# Mutating a minibinder against a tail fiber protein

The target is a tail fiber protein.

Target sequence: MHHHHHHSSGLVPRGSGMKETAAAKFERQHMDSPDLGTDDDDLAMGHVLQLESASDKAHYILSKDGNRNNWYIGRGSDNNNDCTFHSYVHGTTLTLKQDYAVVNKHFHVGQAVVATDGNIQGTKWGGKWLDAYLRDSFVAKSKAWTQVWSGSAGGGVSVTVSQDLRFRNIWIKCANNSWNFFRTGPDGIYFIASDGGWLRFQIHSNGLGFKNIADSRSVPNAIMVENE

Starting binder: MKKVEIEVKIEVSSEEVKEILEEKKEKILKFFKEKLKENLSMEELMNILAEIYGMIPGGNIEVKDDKIRIRIYEDDGRMDFYIKIKEK

A model of the two together, with the target as the first chain:
């Protein structure tokens, strides 16, 4: 163990109000300061404080609250060269290792959190955890169909729908509870063979409606279009 | 556990069109084997059937209760798949 004591000092407590000798004053000033060398050492060194121990021994700056350890900073182990900020009171560590830095608890940046399980919480995704945000986003993309109309369109009835029906994959539900899928083209008349009859319908020229042709045997009551 | 039953009917007079329909039948049956699983929701089924339409342009698909009909036209021919998904 290396120990930097080059002098004996008179034991005069700081702030005691007792007068001290010049020798005691000199020793107190040099013992209370970091071991900063003479003028020659000040010019040659890039550090103000040096921690030194025997080879492969732990050495650190220790904070104590009375007899209780509070935290340390430095080499905390004889068995590795890791540099650790360790709180005894909180059990929290930040450790600099050979290839990475490690924290043993969640890491916060303001309100944002990087969790020990790899998840991330932040206001950028509404205060959610990132895995939940991504899951909700994928669910939204998996919605394949939008209902663009519901009602009852008997023969000869025209209705307005909420999206252009031209060049779409659609499902038409009829009053007999059948669903009929087909791909539309331009405006015009379409024919679908359905259970117990047929459906003839005309897509309006602007695509935003249809007419059930009067001779249809089927009665549409809902239309779904595939989301683009 | 559900069981998928498939019946195929082909109506055609031309031998050339019949061969075309038989080839399409094999492709569609392979796709069903890969895609139609037990415990599909109606929305999942509608999505799978929309994928099949790309294999059968010019046809239509009807779903009612537990029955699915896929109807394909080819020249003077018509091919129907009747599909039923049963609880076992």
């Amino acid at each position: 163990m290396h120990h930097h004591h080059h002098h004996s000092s008179g034991l005069v407590p700081r702030g005691s109000g007792m007068k001290e000798t010049a020798a005691a004053k000199f020793e107190r000033q040099h013992m209370d300061s970091p071991d900063l060398g003479t003028d020659d050492d000040d010019l040659a060194m890039g550090h103000v404080l040096q921690l030194e121990s025997a080879s492969d021994k732990a050495h650190y700056i220790l904070s104590k609250d009375g007899n209780r350890n509070n935290w340390y900073i430095g080499r905390g182990s004889d068995n590795n060269n890791d540099c650790t900020f360790h709180s005894y009171v909180h059990g929290t560590t930040l450790t600099l290792k050979q290839d990475y830095a490690v924290v043993n608890k969640h890491f916060h940046v303001g309100q944002a959190v990087v969790a020990t399980d790899g998840n991330i919480q932040g206001t950028k995704w509404g205060g959610k955890w990132l895995d939940a945000y991504l899951r909700d986003s994928f669910v939204a993309k998996s919605k394949a169909w939008t209902q663009v109309w519901s009602g009852s369109a008997g023969g000869g009835v025209s209705v307005t729908v909420s999206q252009d029906l031209r060049f779409r994959n659609i499902w038409i539900k009829c009053a007999n509870n059948s669903w009929n899928f087909f791909r539309t083209g331009p405006d015009g008349i379409y024919f679908i063979a359905s259970d117990g009859g047929w459906l003839r319908f005309q897509i309006h020229s602007n695509g935003l409606g249809f007419k059930n042709i009067a001779d249809s045997r089927s009665v549409p009551n809902a239309i779904m279009v595939e989301n683009e | 556990m559900k069981k998928v039953e498939i019946e195929v009917k082909i109506e055609v007079s031309s031998e050339e069109v019949k061969e075309i329909l038989e080839e399409k039948k094999e492709k569609i049956l392979k796709f069903f084997k890969e895609k139609l699983k037990e415990n599909l929701s109606m929305e999942e089924l509608m999505n799978i059937l929309a994928e099949i339409y790309g294999m059968i342009p010019g046809g239509n698909i009807e779903v009612k209760d537990d029955k699915i009909r896929i109807r394909i036209y080819e020249d003077d021919g018509r091919m129907d798949f009747y599909i039923k998904i049963k609880e076992k």

All structures and outcomes here are computed predictions, not measurements.

## M46→V/E62→P/V63→L/R69→M

Binder M46 and V63 touch target W171, while binder E62 and R69 hydrogen-bond to the target's A193–D195 stretch. What happens when all four change?

Result: The variant ranks far below the starting design, with no reliable predicted placement. Proline may disrupt the binder's edge strand, where V63 pairs with target W179, but no mutation is isolated.

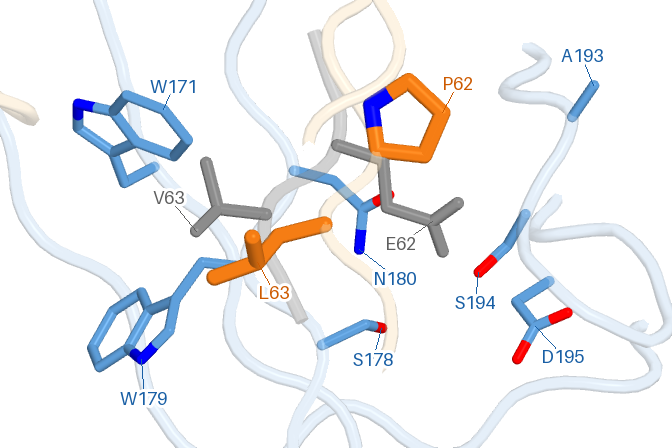
E62→P/V63→L laid onto the earlier pose near target W171, W179 and D195, with old side chains gray, new ones orange and target residues blue. The close-ups each come from a single predicted structure, whose polar contacts are dashed; a bond that most other predictions lack is treated as absent in the text.

## L40→S/N47→S

Binder L40 sits in a loop without lasting target contact, and N47, in the second helix, hydrogen-bonds to target W145. How do two serines fare?

Result: The pair ranks higher and becomes the best design so far. S47 keeps the hydrogen bond, binder E43 settles against target W145, and binder I61 loses its packing against target F181. The smaller S47 may let the helix sit better, though either mutation could be responsible.

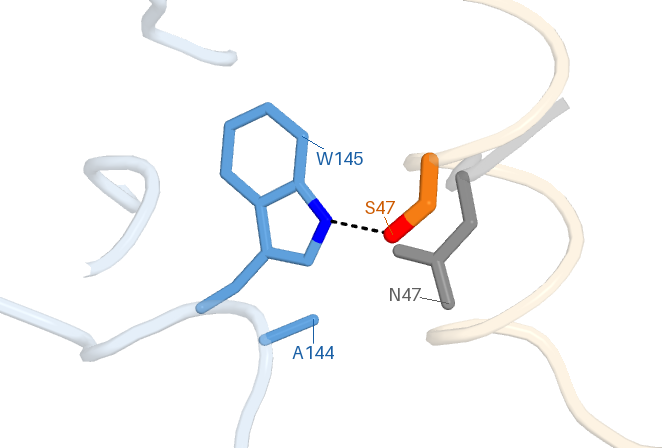
N47→S beside target A144 and W145.

## D65→S

Binder loop residue D65 only grazes target N177. Does serine make a difference?

Result: It is computed to be unfavorable and is not kept. S65 has no stable target contact, but losing so faint a touch hardly explains the drop.

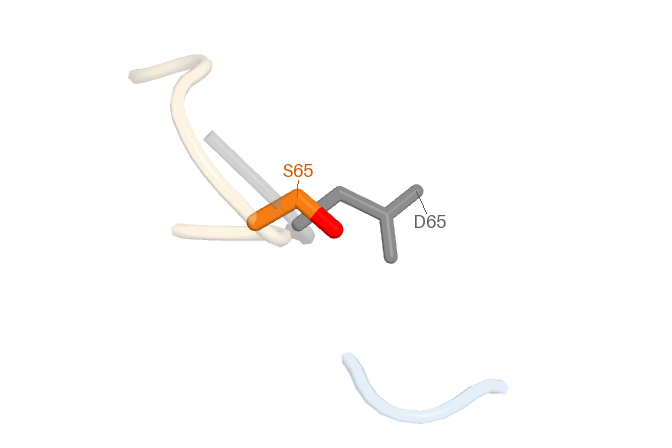
D65→S, with no target residue close enough to draw.

## N60→D/E62→R/V63→Q/K64→Q

Along the binder's edge strand, N60 hydrogen-bonds to target A193, E62 to target S194 and D195, V63 touches target W171, and K64 forms a salt bridge with target D195. What does rearranging the charges do?

Result: The design ranks far lower and cannot be placed confidently. Losing the salt bridge and putting a polar group against tryptophan may both contribute.

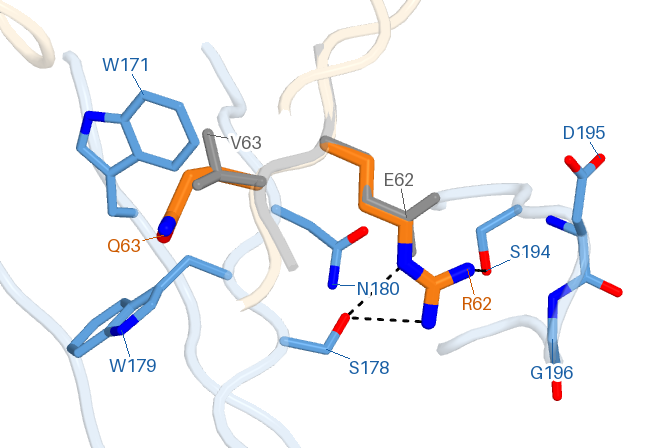
E62→R/V63→Q near target W171, S194 and D195.

## E43→K/M46→Y/I61→Y/V63→S

Binder E43 contacts target W145, while binder M46, I61 and V63 gather around target W171. How does a set with two tyrosines compare?

Result: It is computed to be strongly unfavorable, leaving the binding geometry uncertain. The rings may crowd the target's tryptophans, although the four effects cannot be separated.

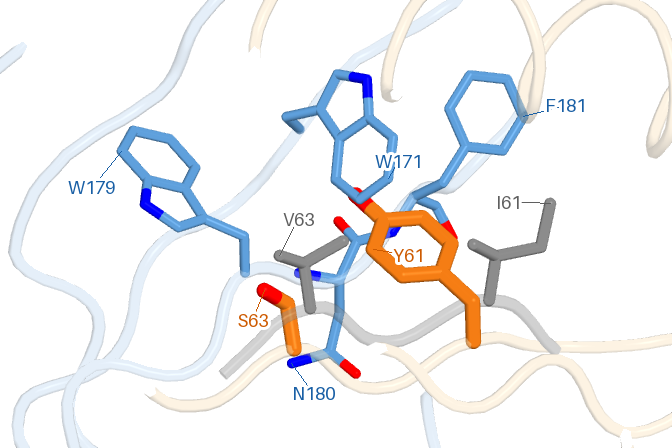
I61→Y/V63→S laid onto the earlier pose near target W171, W179 and F181.

## M46→Y

Binder M46 nestles among target W145, W171 and W179. What does tyrosine do alone?

Result: This single mutation ranks far lower, with no dependable docking. A rigid ring probably cannot follow the space that flexible methionine fills.

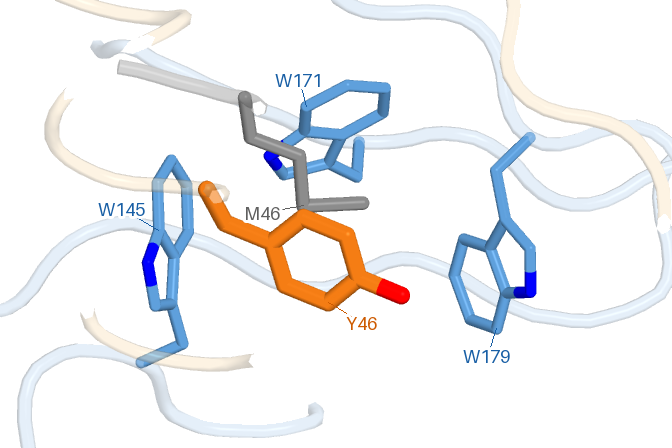
M46→Y among target W145, W171 and W179.

## M46→I/G54→Y

Binder M46 meets the target's tryptophans, and G54, further along the helix, brushes target R183. What about a branched chain and a ring?

Result: Together they rank far lower, and the complex is poorly defined. Branching near the backbone at 46 or new bulk at 54 could be the cause.

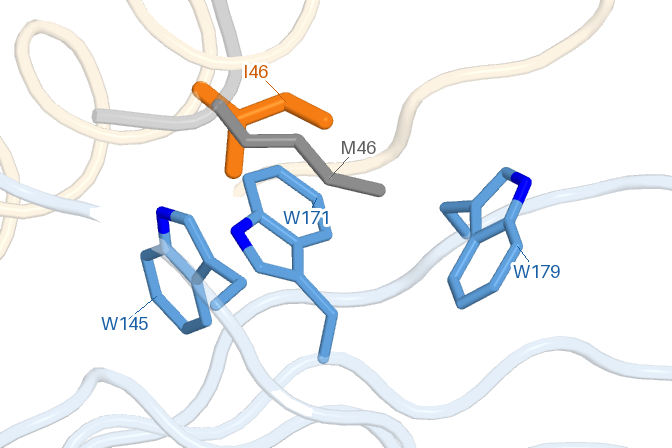
M46→I near target W145, W171 and W179.

## I61→L

Binder I61 rests on target W171 and pairs its backbone with target F181. Is its isomer leucine interchangeable?

Result: Leucine is computed to be highly unfavorable and yields no trustworthy placement. Isoleucine's beta branching suits strands, so shape probably matters here beyond hydrophobicity.

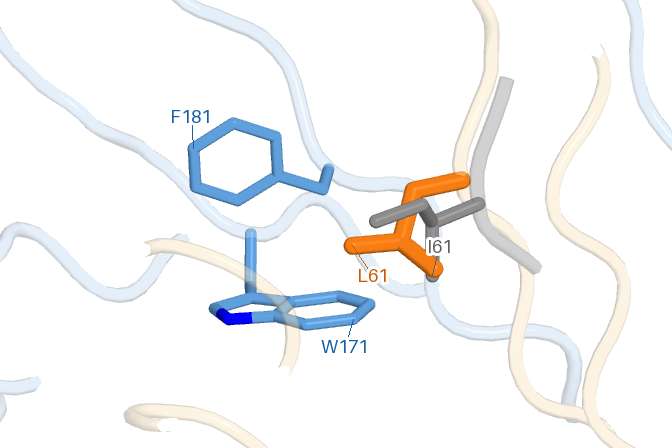
I61→L beside target W171 and F181.

## M46→F/S47→M/E62→H/K64→L

Binder M46 and S47 contact target W145, and binder E62 and K64 make polar contacts with target D195. How does a more hydrophobic face fare?

Result: It ranks far lower, without a convincing predicted complex. Crowding at the helix and lost polar contacts are both plausible reasons.

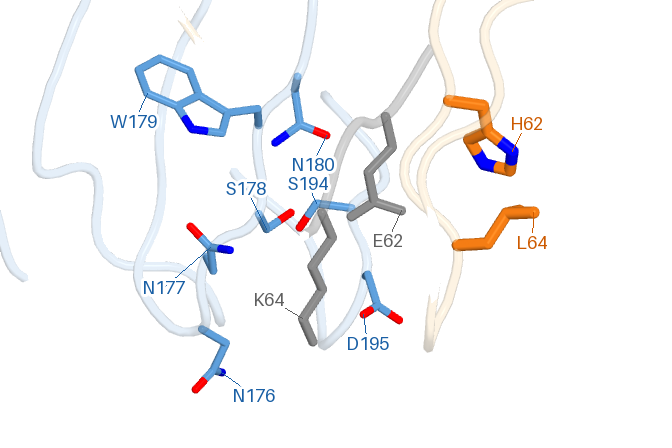
E62→H/K64→L near target S178, S194 and D195.

## M46→L

Leucine is close to methionine in size. Can it take binder M46's place among the three target tryptophans?

Result: The variant falls far down the ranking, its position on the target unresolved. With tyrosine also unfavorable alone, the pocket appears to prefer an unbranched, flexible chain.

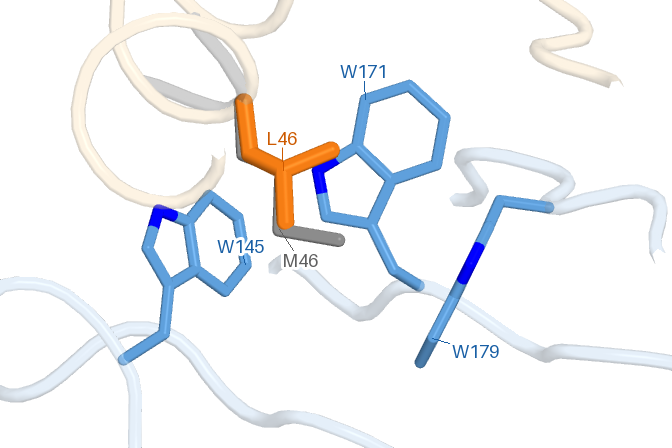
M46→L among target W145, W171 and W179.

## A50→E

Binder A50 lies against target W145 and F181. What follows from a longer, charged side chain?

Result: The design ranks lower. E50 still touches target F181 but approaches the negative target E226. Binder Y53 and I61 gain packing, while binder E43, S47 and L49 lose tryptophan contacts, suggesting that repulsion and bulk shift the helix.

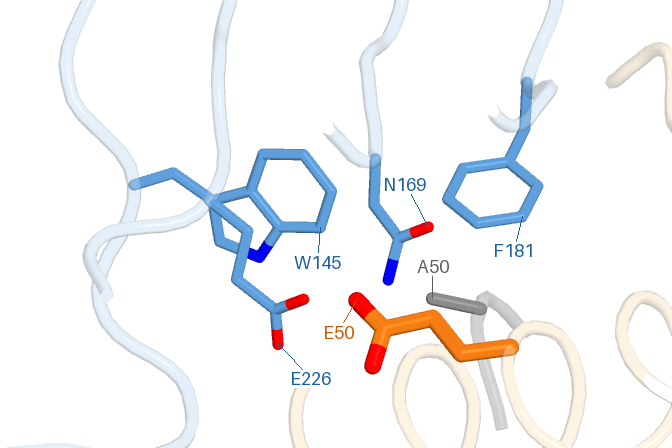
A50→E near target W145, F181 and E226.

## N60→Q

Binder N60 hydrogen-bonds to the backbone of target A193. What does one extra methylene change?

Result: The variant ranks far higher and becomes the best design so far, adding Q60 to S40 and S47. Q60 keeps the hydrogen bond and also lies against target I192, while the backbone of binder A50 gains a hydrogen bond to target R183. The extra reach probably lets one side chain both pack and bond.

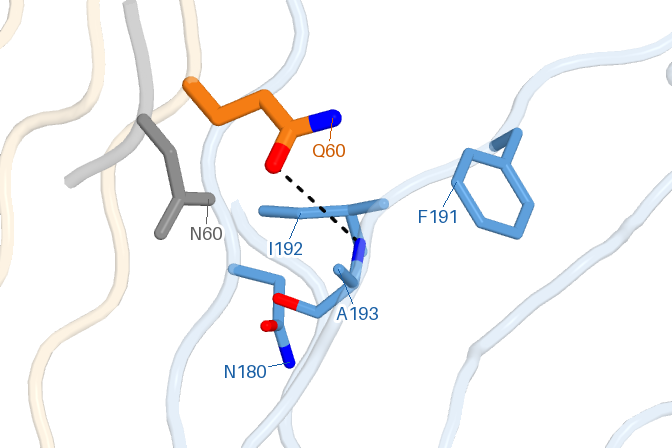
N60→Q beside target I192 and A193.

## E19→K/K24→L/I52→L/I70→V

Binder E19 and K24 lie in the first helix, I52 in the second and I70 in the third strand, none in steady contact with the target. Do they matter?

Result: The set is computed to be favorable, and all four are carried forward. The new residues also lack lasting target contacts, so the interface offers no explanation. An effect on the binder's own fold is possible.

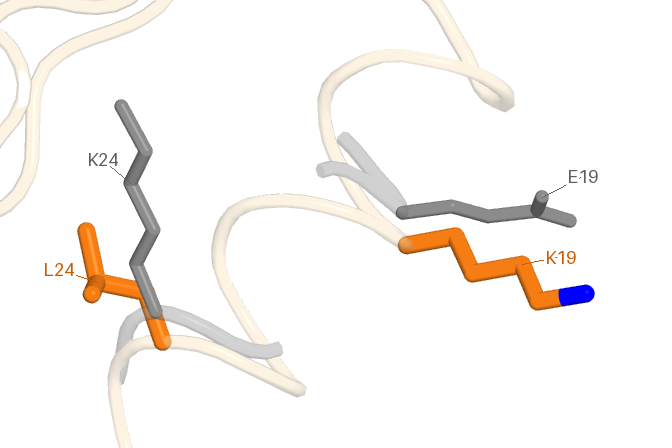
E19→K/K24→L, with no target residue close enough to draw.

## E43→L/M46→L/V63→G/K64→W

Binder E43 now only skims the target around W145. Binder M46 and V63 touch target W171, and K64 pairs with target D195. What does replacing them do?

Result: The ranking drops sharply, and no reliable arrangement emerges. M46→L was already strongly unfavorable alone, and glycine may also loosen the strand.

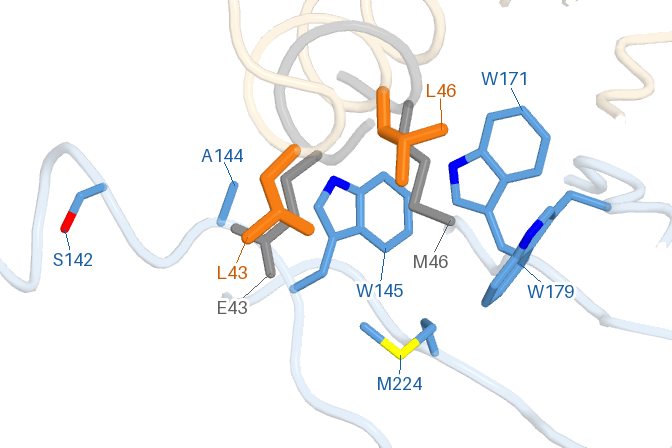
M46→L/E43→L near target W145, W171, W179 and M224.

## S47→Y

Binder S47 hydrogen-bonds to target W145. How does a much larger hydroxyl-bearing residue compare?

Result: Tyrosine ranks far lower, despite bonding to the backbone of target K141 and touching target S142, A144 and W145. Binder M46, A50 and I61 lose contacts with target W179, R183 and W171, respectively. The ring seems to win peripheral contacts at the expense of central ones.

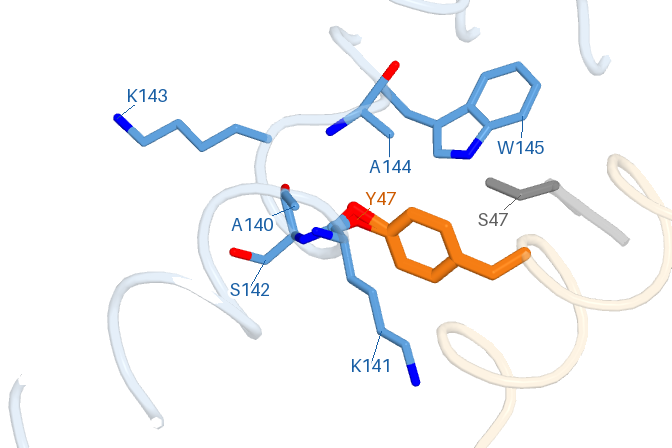
S47→Y beside target K141, S142, A144 and W145.

## I10→A/Y53→L/Q60→N/I61→M

Binder I10 has no regular target contact, whereas Y53 touches target F181 and R183, Q60 target I192, and I61 target W171. What is the joint effect of these mutations?

Result: They are computed to be very unfavorable, with no credible docking. Q60→N undoes an earlier gain, but the others may contribute too.

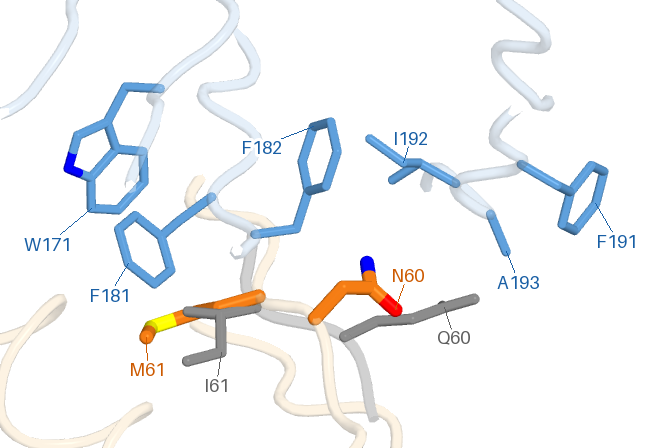
I61→M/Q60→N near target W171, F181, I192 and A193.

## Y53→L

Binder Y53 lies against target F181 and R183. Can leucine do that job?

Result: It ranks far lower. L53 touches target F181 and F182 but no longer R183. Binder Q60 gains a hydrogen bond to target F191, yet binder S47 and A50 lose theirs, and M46 leaves target W179. The broad ring may hold the helix in position.

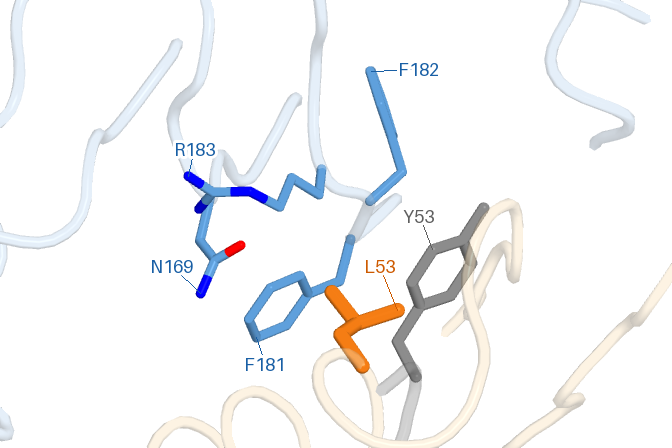
Y53→L beside target F181, F182 and R183.

## E43→H/L49→F

Binder E43 lightly touches the region around target W145, and L49 leans on target W171. What do two aromatic residues bring?

Result: The pair ranks lower and is set aside. H43 packs against target W145 and bonds to its backbone, and F49 still meets target W171. Binder E62 gains contact with target N180, while binder R69 loses its bond to target A193. These mixed changes do not clearly explain the drop.

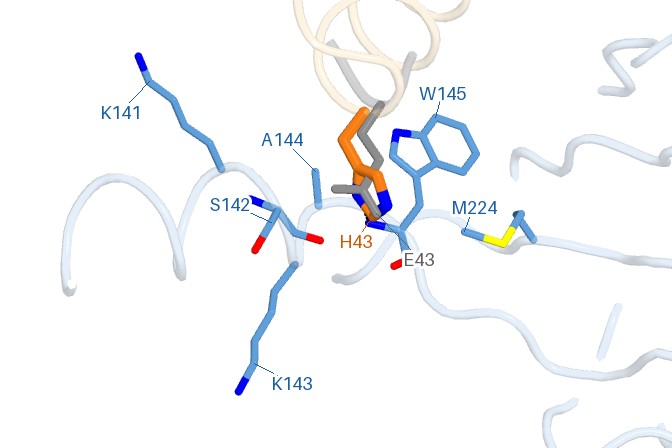
E43→H near target S142, W145 and M224.

## The design with E19→K/K24→L/L40→S/N47→S/I52→L/N60→Q/I70→V

The best design overall carries these mutations, ranks far above the start and has a confidently predicted interface.

Final sequence: MKKVEIEVKIEVSSEEVKKILEELKEKILKFFKEKLKENSSMEELMSILAELYGMIPGGQIEVKDDKIRVRIYEDDGRMDFYIKIKEK

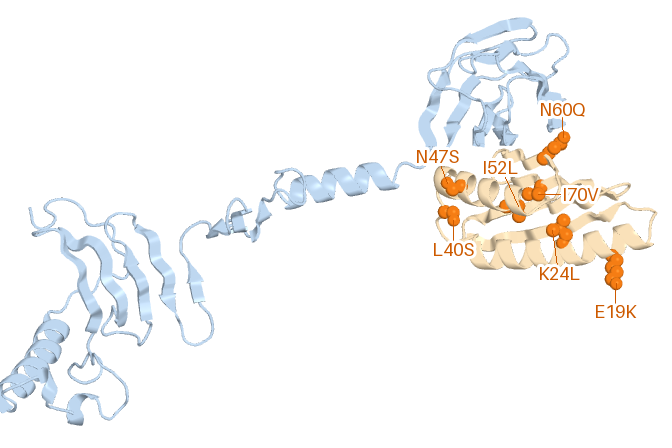
The final complex, with the target pale blue, the binder pale orange and side chains that differ from the start as orange spheres.

## What this target wants from a binder

The predictions favor a helix and an edge strand covering the target's aromatic patch of W145, W171, W179 and F181. On the binder helix, that means flexible methionine at 46, flanked by hydrophobic M42 and L49, small residues at 47 and 50, and tyrosine at 53 against target F181 and R183.

On the binder strand, they favor beta-branched I61 and V63, whose backbones pair with target F181 and W179, and glutamine at 60 to reach target I192 and A193. Binder E62, K64 and R69 add polar contacts to target A193–D195, though none is tested alone.

The predictions argue against rings or branching at binder position 46, bulk at 47, a negative charge at 50 near target E226, and leucine at 53 or 61.